A tyrosine on a helix of the target, an alkylhydroperoxidase from Actinomycetes, stood out at this binding site, meeting the binder through both packing and a hydrogen bond. Beside it lay a patch of aromatic and aliphatic side chains, bordered by charged residues.

Target sequence: MTTTSKTLRTNVGSKHPELYRALTAVAVQTDKTALAEGLSPLLIELVKIRASQINGCAFCLRLHTKDSLAKGESPERLSVLPAWRESMYFDEQERSALALAEYITTIQDSHINTGVYESAVAHLTPGQVSAVTWLTMAINTYNRIAISGAYTVAP

Starting minibinder, 86 residues: GVTLGRAVENELERRGLMGSTYAQVLAMYAQMGDEEDIVDEDDEDVQEFLDEVLDKYEELMADPDVSAEEAMDALMEIVRDFRASR

The two are predicted to dock like this:
């Protein structure tokens, strides 16, 4: 049984709305930059969902899964996303973006393994590497806000 | 009842407006309340709120001259005003 904690915690967005507003400006720009570098809307959502799976952010998972399905994503692709390496549902660009998103999300583990970064970015241009990195950092920030704030996620 | 953030998310989906960073950020901001945010989506005041915030959302999405900061300020104000009225 999964239990969602419902404790009062400082809501960092409402406490410092100017910071939340500035973060939003960054987040909007990360989407625009990724599109401009040729990353598809579906791939952008895959990056956000994968980071949210790793961090365990139920709020962001529910939201971005709905976003992804609304954009035409396959439920089948989403169901195997946590195990993307073991499936043939993702092309080489998508696999590189996912690997990079994982690298950034688990930075304190990944940075100590020689060659992991180079392998991850193998099928991305430098512009795409930068775009995925920023996109990933933005979603990680929202994951942290929702998780640390103990956001209620219920049916 | 559902959380206010869930109500916003549901209305975005119903209107076919999912798929933008603004939709994510709005739903997340509406959720920033706690358990006290439980609403009945069928209540008249909740429906009026959803109409107001989503109409504003659509207006802001259609205007290329509105900055992200301006858009978020406008949407956050509507959410705050609704919470204060409850």
């Amino acid at each position: 049984m999964t239990t969602t904690s419902k404790t009062l915690r400082t809501n960092v967005g409402s406490k410092h709305p100017e910071l939340y507003r500035a973060l939003t400006a960054v987040a909007v720009q990360t989407d625009k930059t990724a599109l401009a570098e040729g990353l598809s809307p579906l791939l952008i959502e895959l990056v956000k969902i994968r980071a949210s799976q790793i961090n365990g952010c139920a709020f962001c998972l529910r939201l971005h899964t709905k976003d992804s399905l609304a954009k035409g994503e396959s439920p089948e692709r989403l169901s195997v996303l946590p195990a993307w390496r073991e499936s043939m549902y993702f092309d080489e660009q998508e696999r590189s973006a996912l690997a990079l998103a994982e690298y950034i999300t688990t930075i304190q583990d990944s940075h100590i393994n020689t060659g992991v970064y180079e392998s991850a970015v193998a099928h991305l241009t430098p512009g795409q590497v930068s775009a995925v990195t920023w996109l990933t950092m933005a979603i990680n920030t929202y994951n942290r806000i929702a998780i640390s704030g103990a956001y209620t996620v219920a049916p | 009842g559902v959380t206010l953030g869930r109500a916003v998310e549901n209305e975005l989906e119903r209107r076919g407006l999912m798929g933008s960073t603004y939709a994510q950020v709005l739903a997340m901001y509406a959720q920033m309340g706690d358990e006290e945010d439980i609403v009945d989506e069928d209540d008249e005041d909740v429906q009026e709120f959803l109409d107001e915030v989503l109409d504003k959302y659509e207006e802001l999405m259609a205007d290329p001259d509105v900055s992200a900061e301006e858009a978020m300020d406008a949407l956050m104000e509507i959410v705050r005003d609704f919470r204060a009225s409850r």

The tyrosine was target Y20. Binder helix 2 ran past it and across target F59, L63, Y142 and Y151. Helix 1 faced target R62 and K66, while helix 4 lay along the target from P17 to V28. All structures, and all judgments of whether binding rose, fell or held, were computed rather than measured. Each mutant was compared with the parent sequence, meaning the best design up to that point.

## Mutant 1: M28F

M28F, in binder helix 2, left predicted binding about the same. The methionine had nestled among target F59, Y142, I145, A146 and Y151, and the phenylalanine kept those neighbours while also reaching target Y20. This hydrophobic patch apparently accepted either a flexible chain or a flat ring, with no clear reward for the added contact. The parent sequence kept M28.

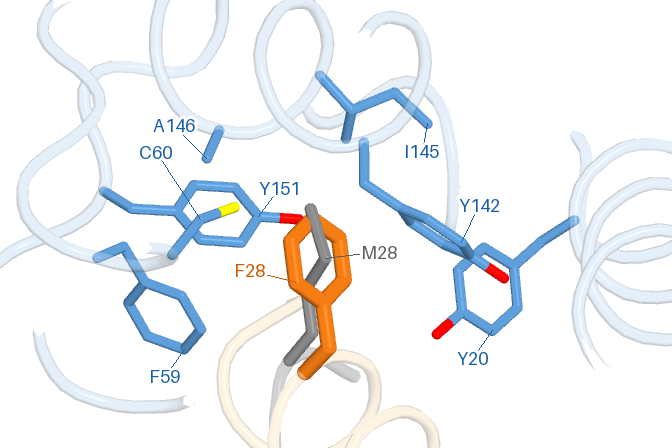
Binder M28F among target Y20, F59, Y142, I145 and Y151, with the old side chain gray, the new one orange and target residues blue. Each close-up shows one of several predicted models, with close polar atoms joined by dashes; the text goes by what most predictions agree on, which may be fewer bonds.

## Mutant 2: M32L

With M32L, near the end of helix 2, predicted binding was essentially unchanged. Methionine had touched target N11, G13, Y20 and Y151, and its backbone had hydrogen-bonded to N11. The shorter, branched leucine met only target N11 and S14, which suggested that the lost contacts contributed little. The substitution was not kept.

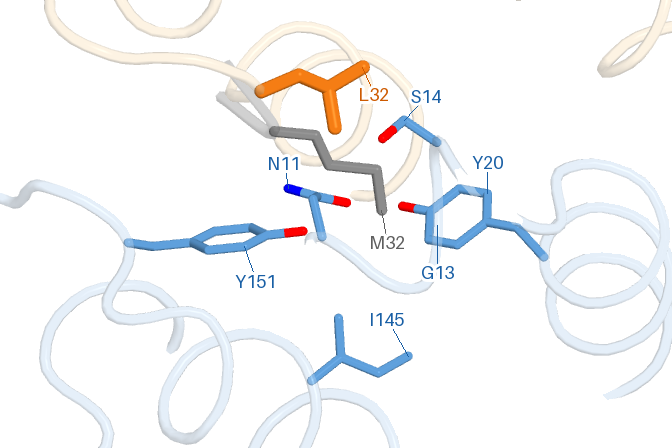
Binder M32L with target N11, G13, S14, Y20 and Y151.

## Mutant 3: E13D

The helix 1 substitution E13D was expected neither to help nor to hurt. Glutamate had both rested against target K66 and formed a salt bridge with it. Aspartate, one methylene shorter, gave up the packing but preserved the charge pair, so either acid seemed able to reach the flexible lysine. E13 stayed.

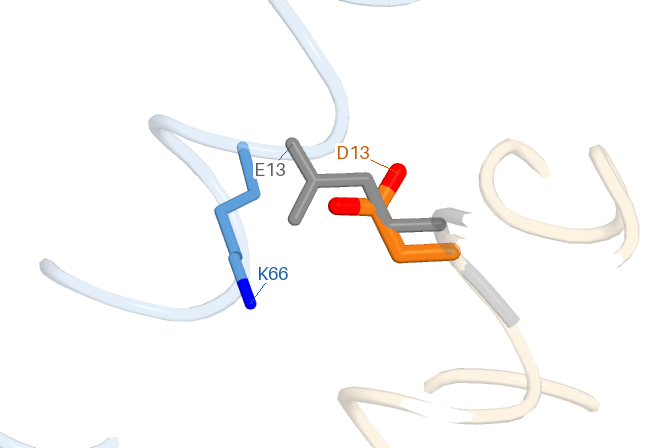
Binder E13D beside target K66.

## Mutant 4: R6A

Trimming a helix 1 side chain with R6A made no appreciable difference to predicted binding. The arginine had leaned on target R62, with its positive charge close to those of target R62 and K66. Alanine removed that likely repulsion but only grazed R62, and the two effects may have cancelled. The parent sequence retained R6.

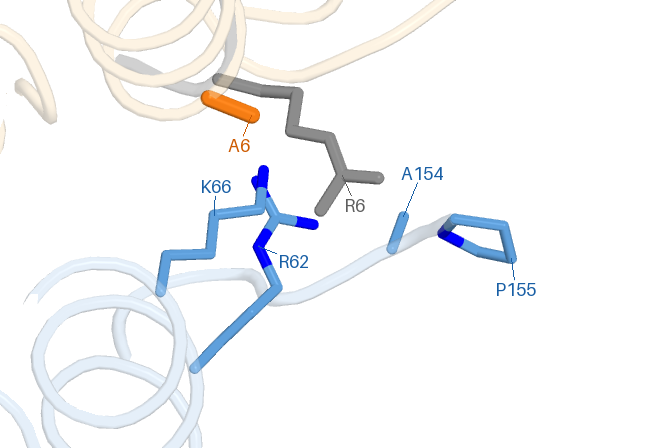
Binder R6A with target R62, K66, A154 and P155.

## Mutant 5: T3F

Predicted binding held steady with T3F, in the binder's N-terminal loop. Phenylalanine lay against target T152, as threonine had, and the larger ring found no further partner. Elsewhere, binder T21 gained a hydrogen bond to target K48, and binder M32 lost its packing against target N11. T3F was not carried forward.

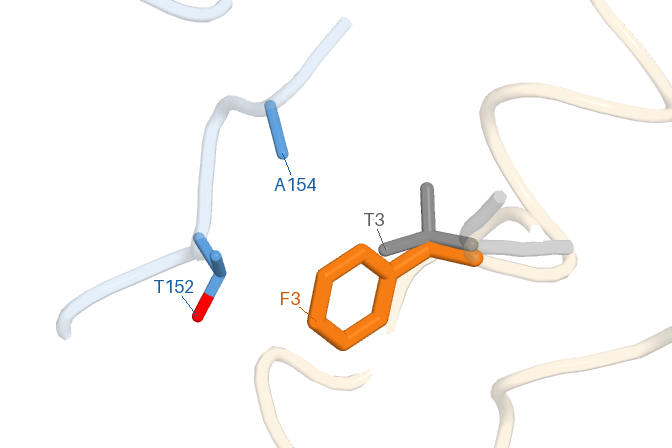
Binder T3F near target T152 and A154.

## Mutant 6: E9Y

E9Y, in helix 1, was predicted to weaken binding. Glutamate had formed salt bridges with target R62 and K66 and had packed against target L63 and K66. The mutant could not be placed reliably on the target, so the tyrosine's contacts were unknown. Either the lost charge or the bulky ring could have been responsible, and the substitution was dropped.

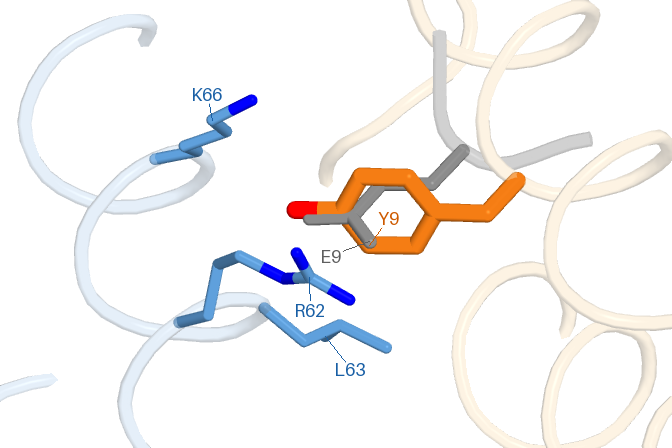
Binder E9Y with target R62, L63 and K66.

## Mutant 7: E9Q

At the same position, E9Q left predicted binding about level with the parent sequence. Glutamine, neutral but similar in shape to glutamate, lost the salt bridges and kept contact with target L63. The charge therefore looked dispensable, which made the size or shape of the ring a likelier explanation for E9Y. E9 remained.

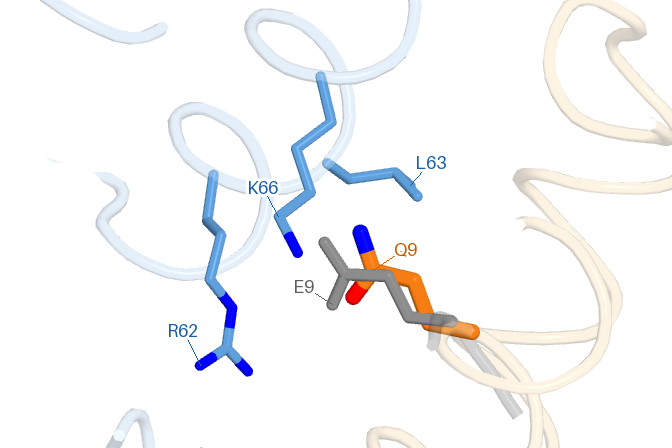
Binder E9Q facing target R62, L63 and K66.

## Mutant 8: R6P

R6P was expected to hurt binding badly. The arginine had touched target R62, whereas the proline mutant gave no trustworthy binding geometry. Since alanine had been tolerated here, loss of the arginine was an unlikely cause. Proline lacks a backbone amide hydrogen and restricts the chain's angles, so it probably disturbed helix 1. It was set aside.

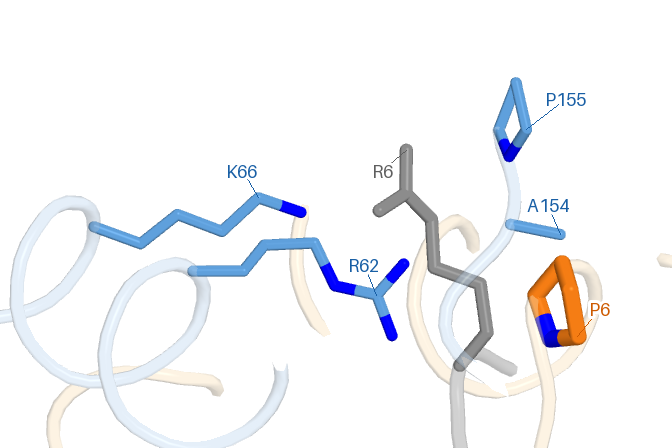
Binder R6P, superimposed on the pose of the parent sequence, with target R62, K66, A154 and P155.

## Mutant 9: V25A

V25A, in the middle of helix 2, was predicted to strengthen binding greatly. Valine had pressed against target Y20, T24 and Y142. Alanine let go of Y142 but kept the other contacts, including the backbone hydrogen bond to target Y20.

Around it, binder Q24 now reached target Y142, binder M76 met target Y20, and binder T21 hydrogen-bonded to target K48, although binder E9 left target L63. A methyl group may have let the helix settle more closely against the target, and alanine also suits a helix better than β-branched valine does. This mutant became the parent sequence.

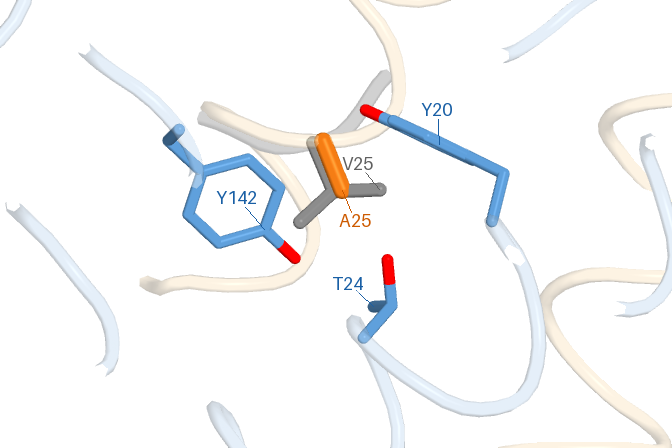
Binder V25A with target Y20, T24 and Y142.

## Mutant 10: Y29R

With Y29R, a turn further along helix 2, predicted binding was sharply reduced. The binder's tyrosine had rested against target Y20, but the modelled placement of the mutant was too uncertain to assign contacts to arginine. A flexible, charged chain was plausibly a poor replacement for a broad aromatic surface. Y29 was retained.

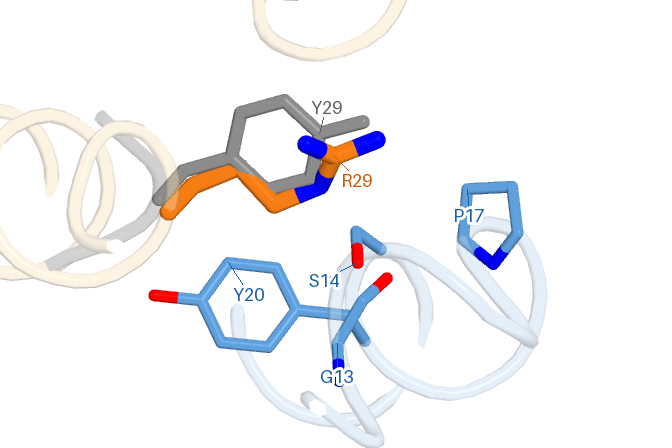
Binder Y29R near target G13, S14, P17 and Y20.

## Mutant 11: A25L

Enlarging the binder's new alanine with A25L was predicted to weaken binding severely. Leucine kept the backbone hydrogen bond to target Y20 and the contact with target T24, but exchanged packing against Y20 for target Y142. Binder T21 lost its hydrogen bond to target K48, and binder Q24 switched its hydrogen bonding from target H64 to E45 and D67. Together with the valine result, this pointed to a space too tight for larger side chains. Alanine stayed.

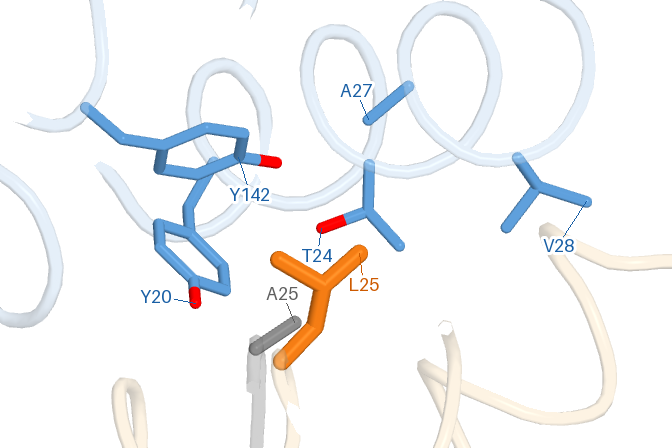
Binder A25L among target Y20, T24, V28 and Y142.

## Mutant 12: Q24N

Q24N, in helix 2, improved predicted binding. In the parent sequence, glutamine had contacted target L63, H64 and Y142 and hydrogen-bonded to H64. Asparagine stayed against L63 and bonded to target D67 instead. Binder D34 also gained a hydrogen bond to target S14, while binder E9 lost its salt bridge with target K66.

The shorter amide touched less of the target, but it may have fitted more easily where the hydrophobic patch met its polar rim. Q24N joined V25A in the parent sequence.

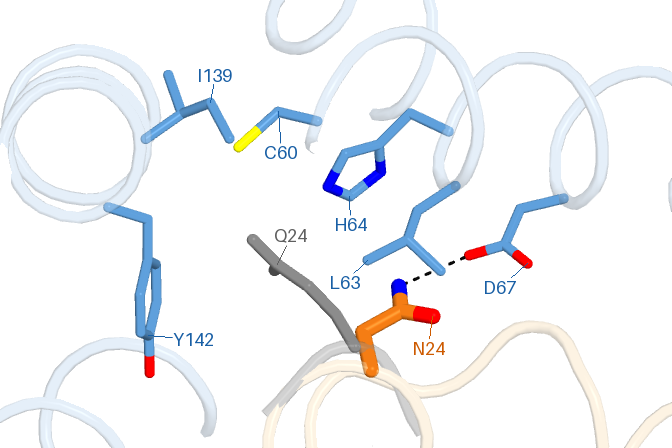
Binder Q24N with target L63, H64, D67 and Y142.

## Mutant 13: Y29I

Y29I was expected to hurt binding substantially. Isoleucine still touched target Y20, as tyrosine had, and binder E69 even gained a salt bridge with target R21, so the contacts did not explain the drop. With both a charged and an aliphatic replacement faring poorly, the position seemed to need something particular to tyrosine, perhaps its flat ring. The substitution was discarded.

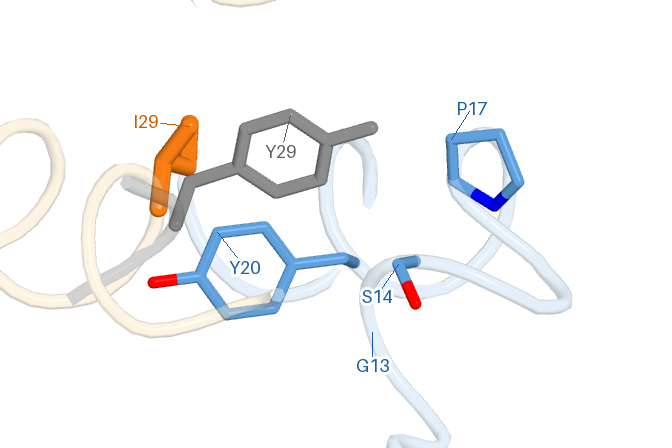
Binder Y29I with target G13, S14, P17 and Y20.

## Mutant 14: M32N

Predicted binding was little changed by M32N. The small, polar asparagine only brushed target N11, giving up methionine's packing against target N11, G13, Y20 and Y151. As with leucine, shedding contacts at this end of helix 2 carried no evident cost. The parent sequence kept M32.

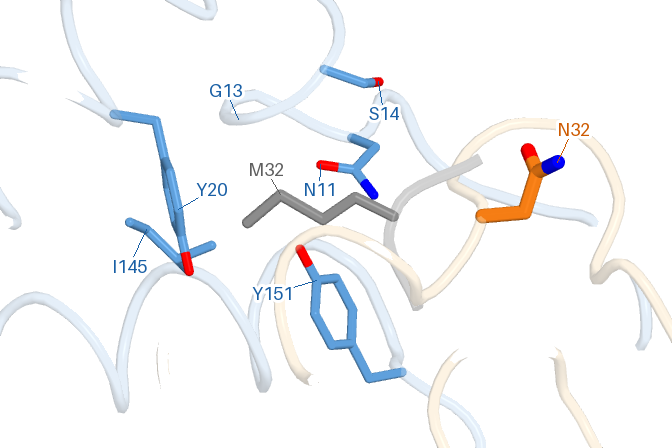
Binder M32N near target N11, G13, Y20 and Y151.

## Mutant 15: M72D

In helix 4, M72D greatly reduced predicted binding. Methionine had lain against target T24, whereas aspartate met target R21 instead, and binder A68 and E69 both lost touch with target A25. A short, charged side chain probably could not replace the nonpolar surface between the helices, even with an arginine nearby. M72 was kept.

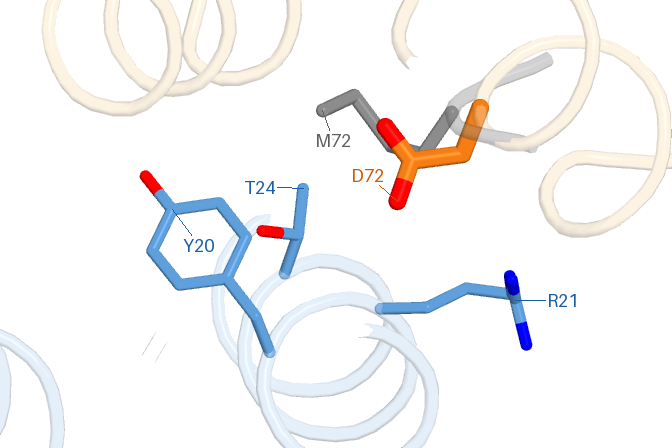
Binder M72D with target Y20, R21 and T24.

## Mutant 16: M72N

The uncharged counterpart, M72N, was also predicted to weaken binding by a wide margin. Asparagine kept the contact with target T24 and added target R21, while binder E69 again parted from target A25. Negative charge alone could therefore not account for both results. More likely, the position needed methionine's length or hydrophobicity, and the parent sequence stood.

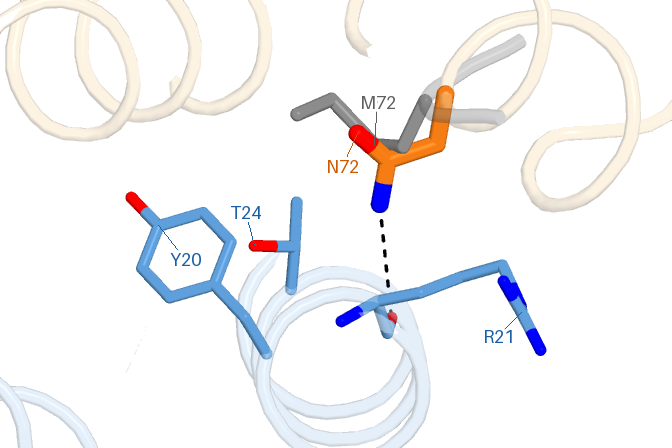
Binder M72N beside target Y20, R21 and T24.

## Mutant 17: A27I

A27I, in binder helix 2, was expected to help binding. Alanine had scarcely reached target F59, while isoleucine extended to pack against target L63, plausibly covering nonpolar surface that a methyl group could not.

Binder R6 also gained hydrogen bonds to the backbone of target A154 and P155. Binder E9 left target L63 and recovered its salt bridge with target K66, and binder G19 lost a backbone hydrogen bond to target D67. Some of the benefit may thus have come from the surrounding rearrangement. A27I was carried forward.

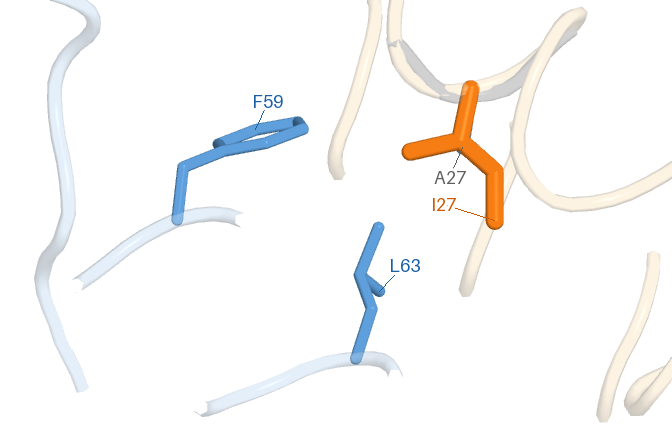
Binder A27I with target F59 and L63.

## The final design

The best design overall combined Q24N, V25A and A27I. Its predicted binding was much stronger than that of the starting sequence, and its interface was modelled with confidence.

Final sequence: GVTLGRAVENELERRGLMGSTYANALIMYAQMGDEEDIVDEDDEDVQEFLDEVLDKYEELMADPDVSAEEAMDALMEIVRDFRASR

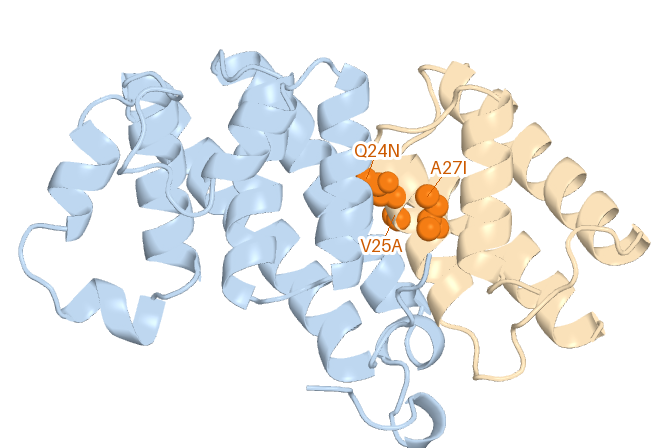
The whole final complex, with the target pale blue, the binder pale orange and the side chains of Q24N, V25A and A27I as orange spheres.

## What the predictions favored

The predictions favored a binder whose helix 2 matched the contours of the target. That meant a small alanine at binder position 25 against target Y20 and T24, a larger hydrophobic isoleucine at 27 against target L63, and a short amide at 24 within reach of target D67. They also favored keeping binder Y29 against target Y20 and, in helix 4, the long nonpolar M72 against target T24. Binder position 28 filled the patch around target F59 and Y142 about equally well as methionine or phenylalanine.

Binder positions 3, 13 and 32 tolerated the substitutions tried, and neither position 6 nor position 9 needed its charge. The changes to avoid, by these predictions, were valine or leucine at binder position 25, arginine or isoleucine at 29, short polar side chains at 72, tyrosine at 9, and proline at 6 in helix 1.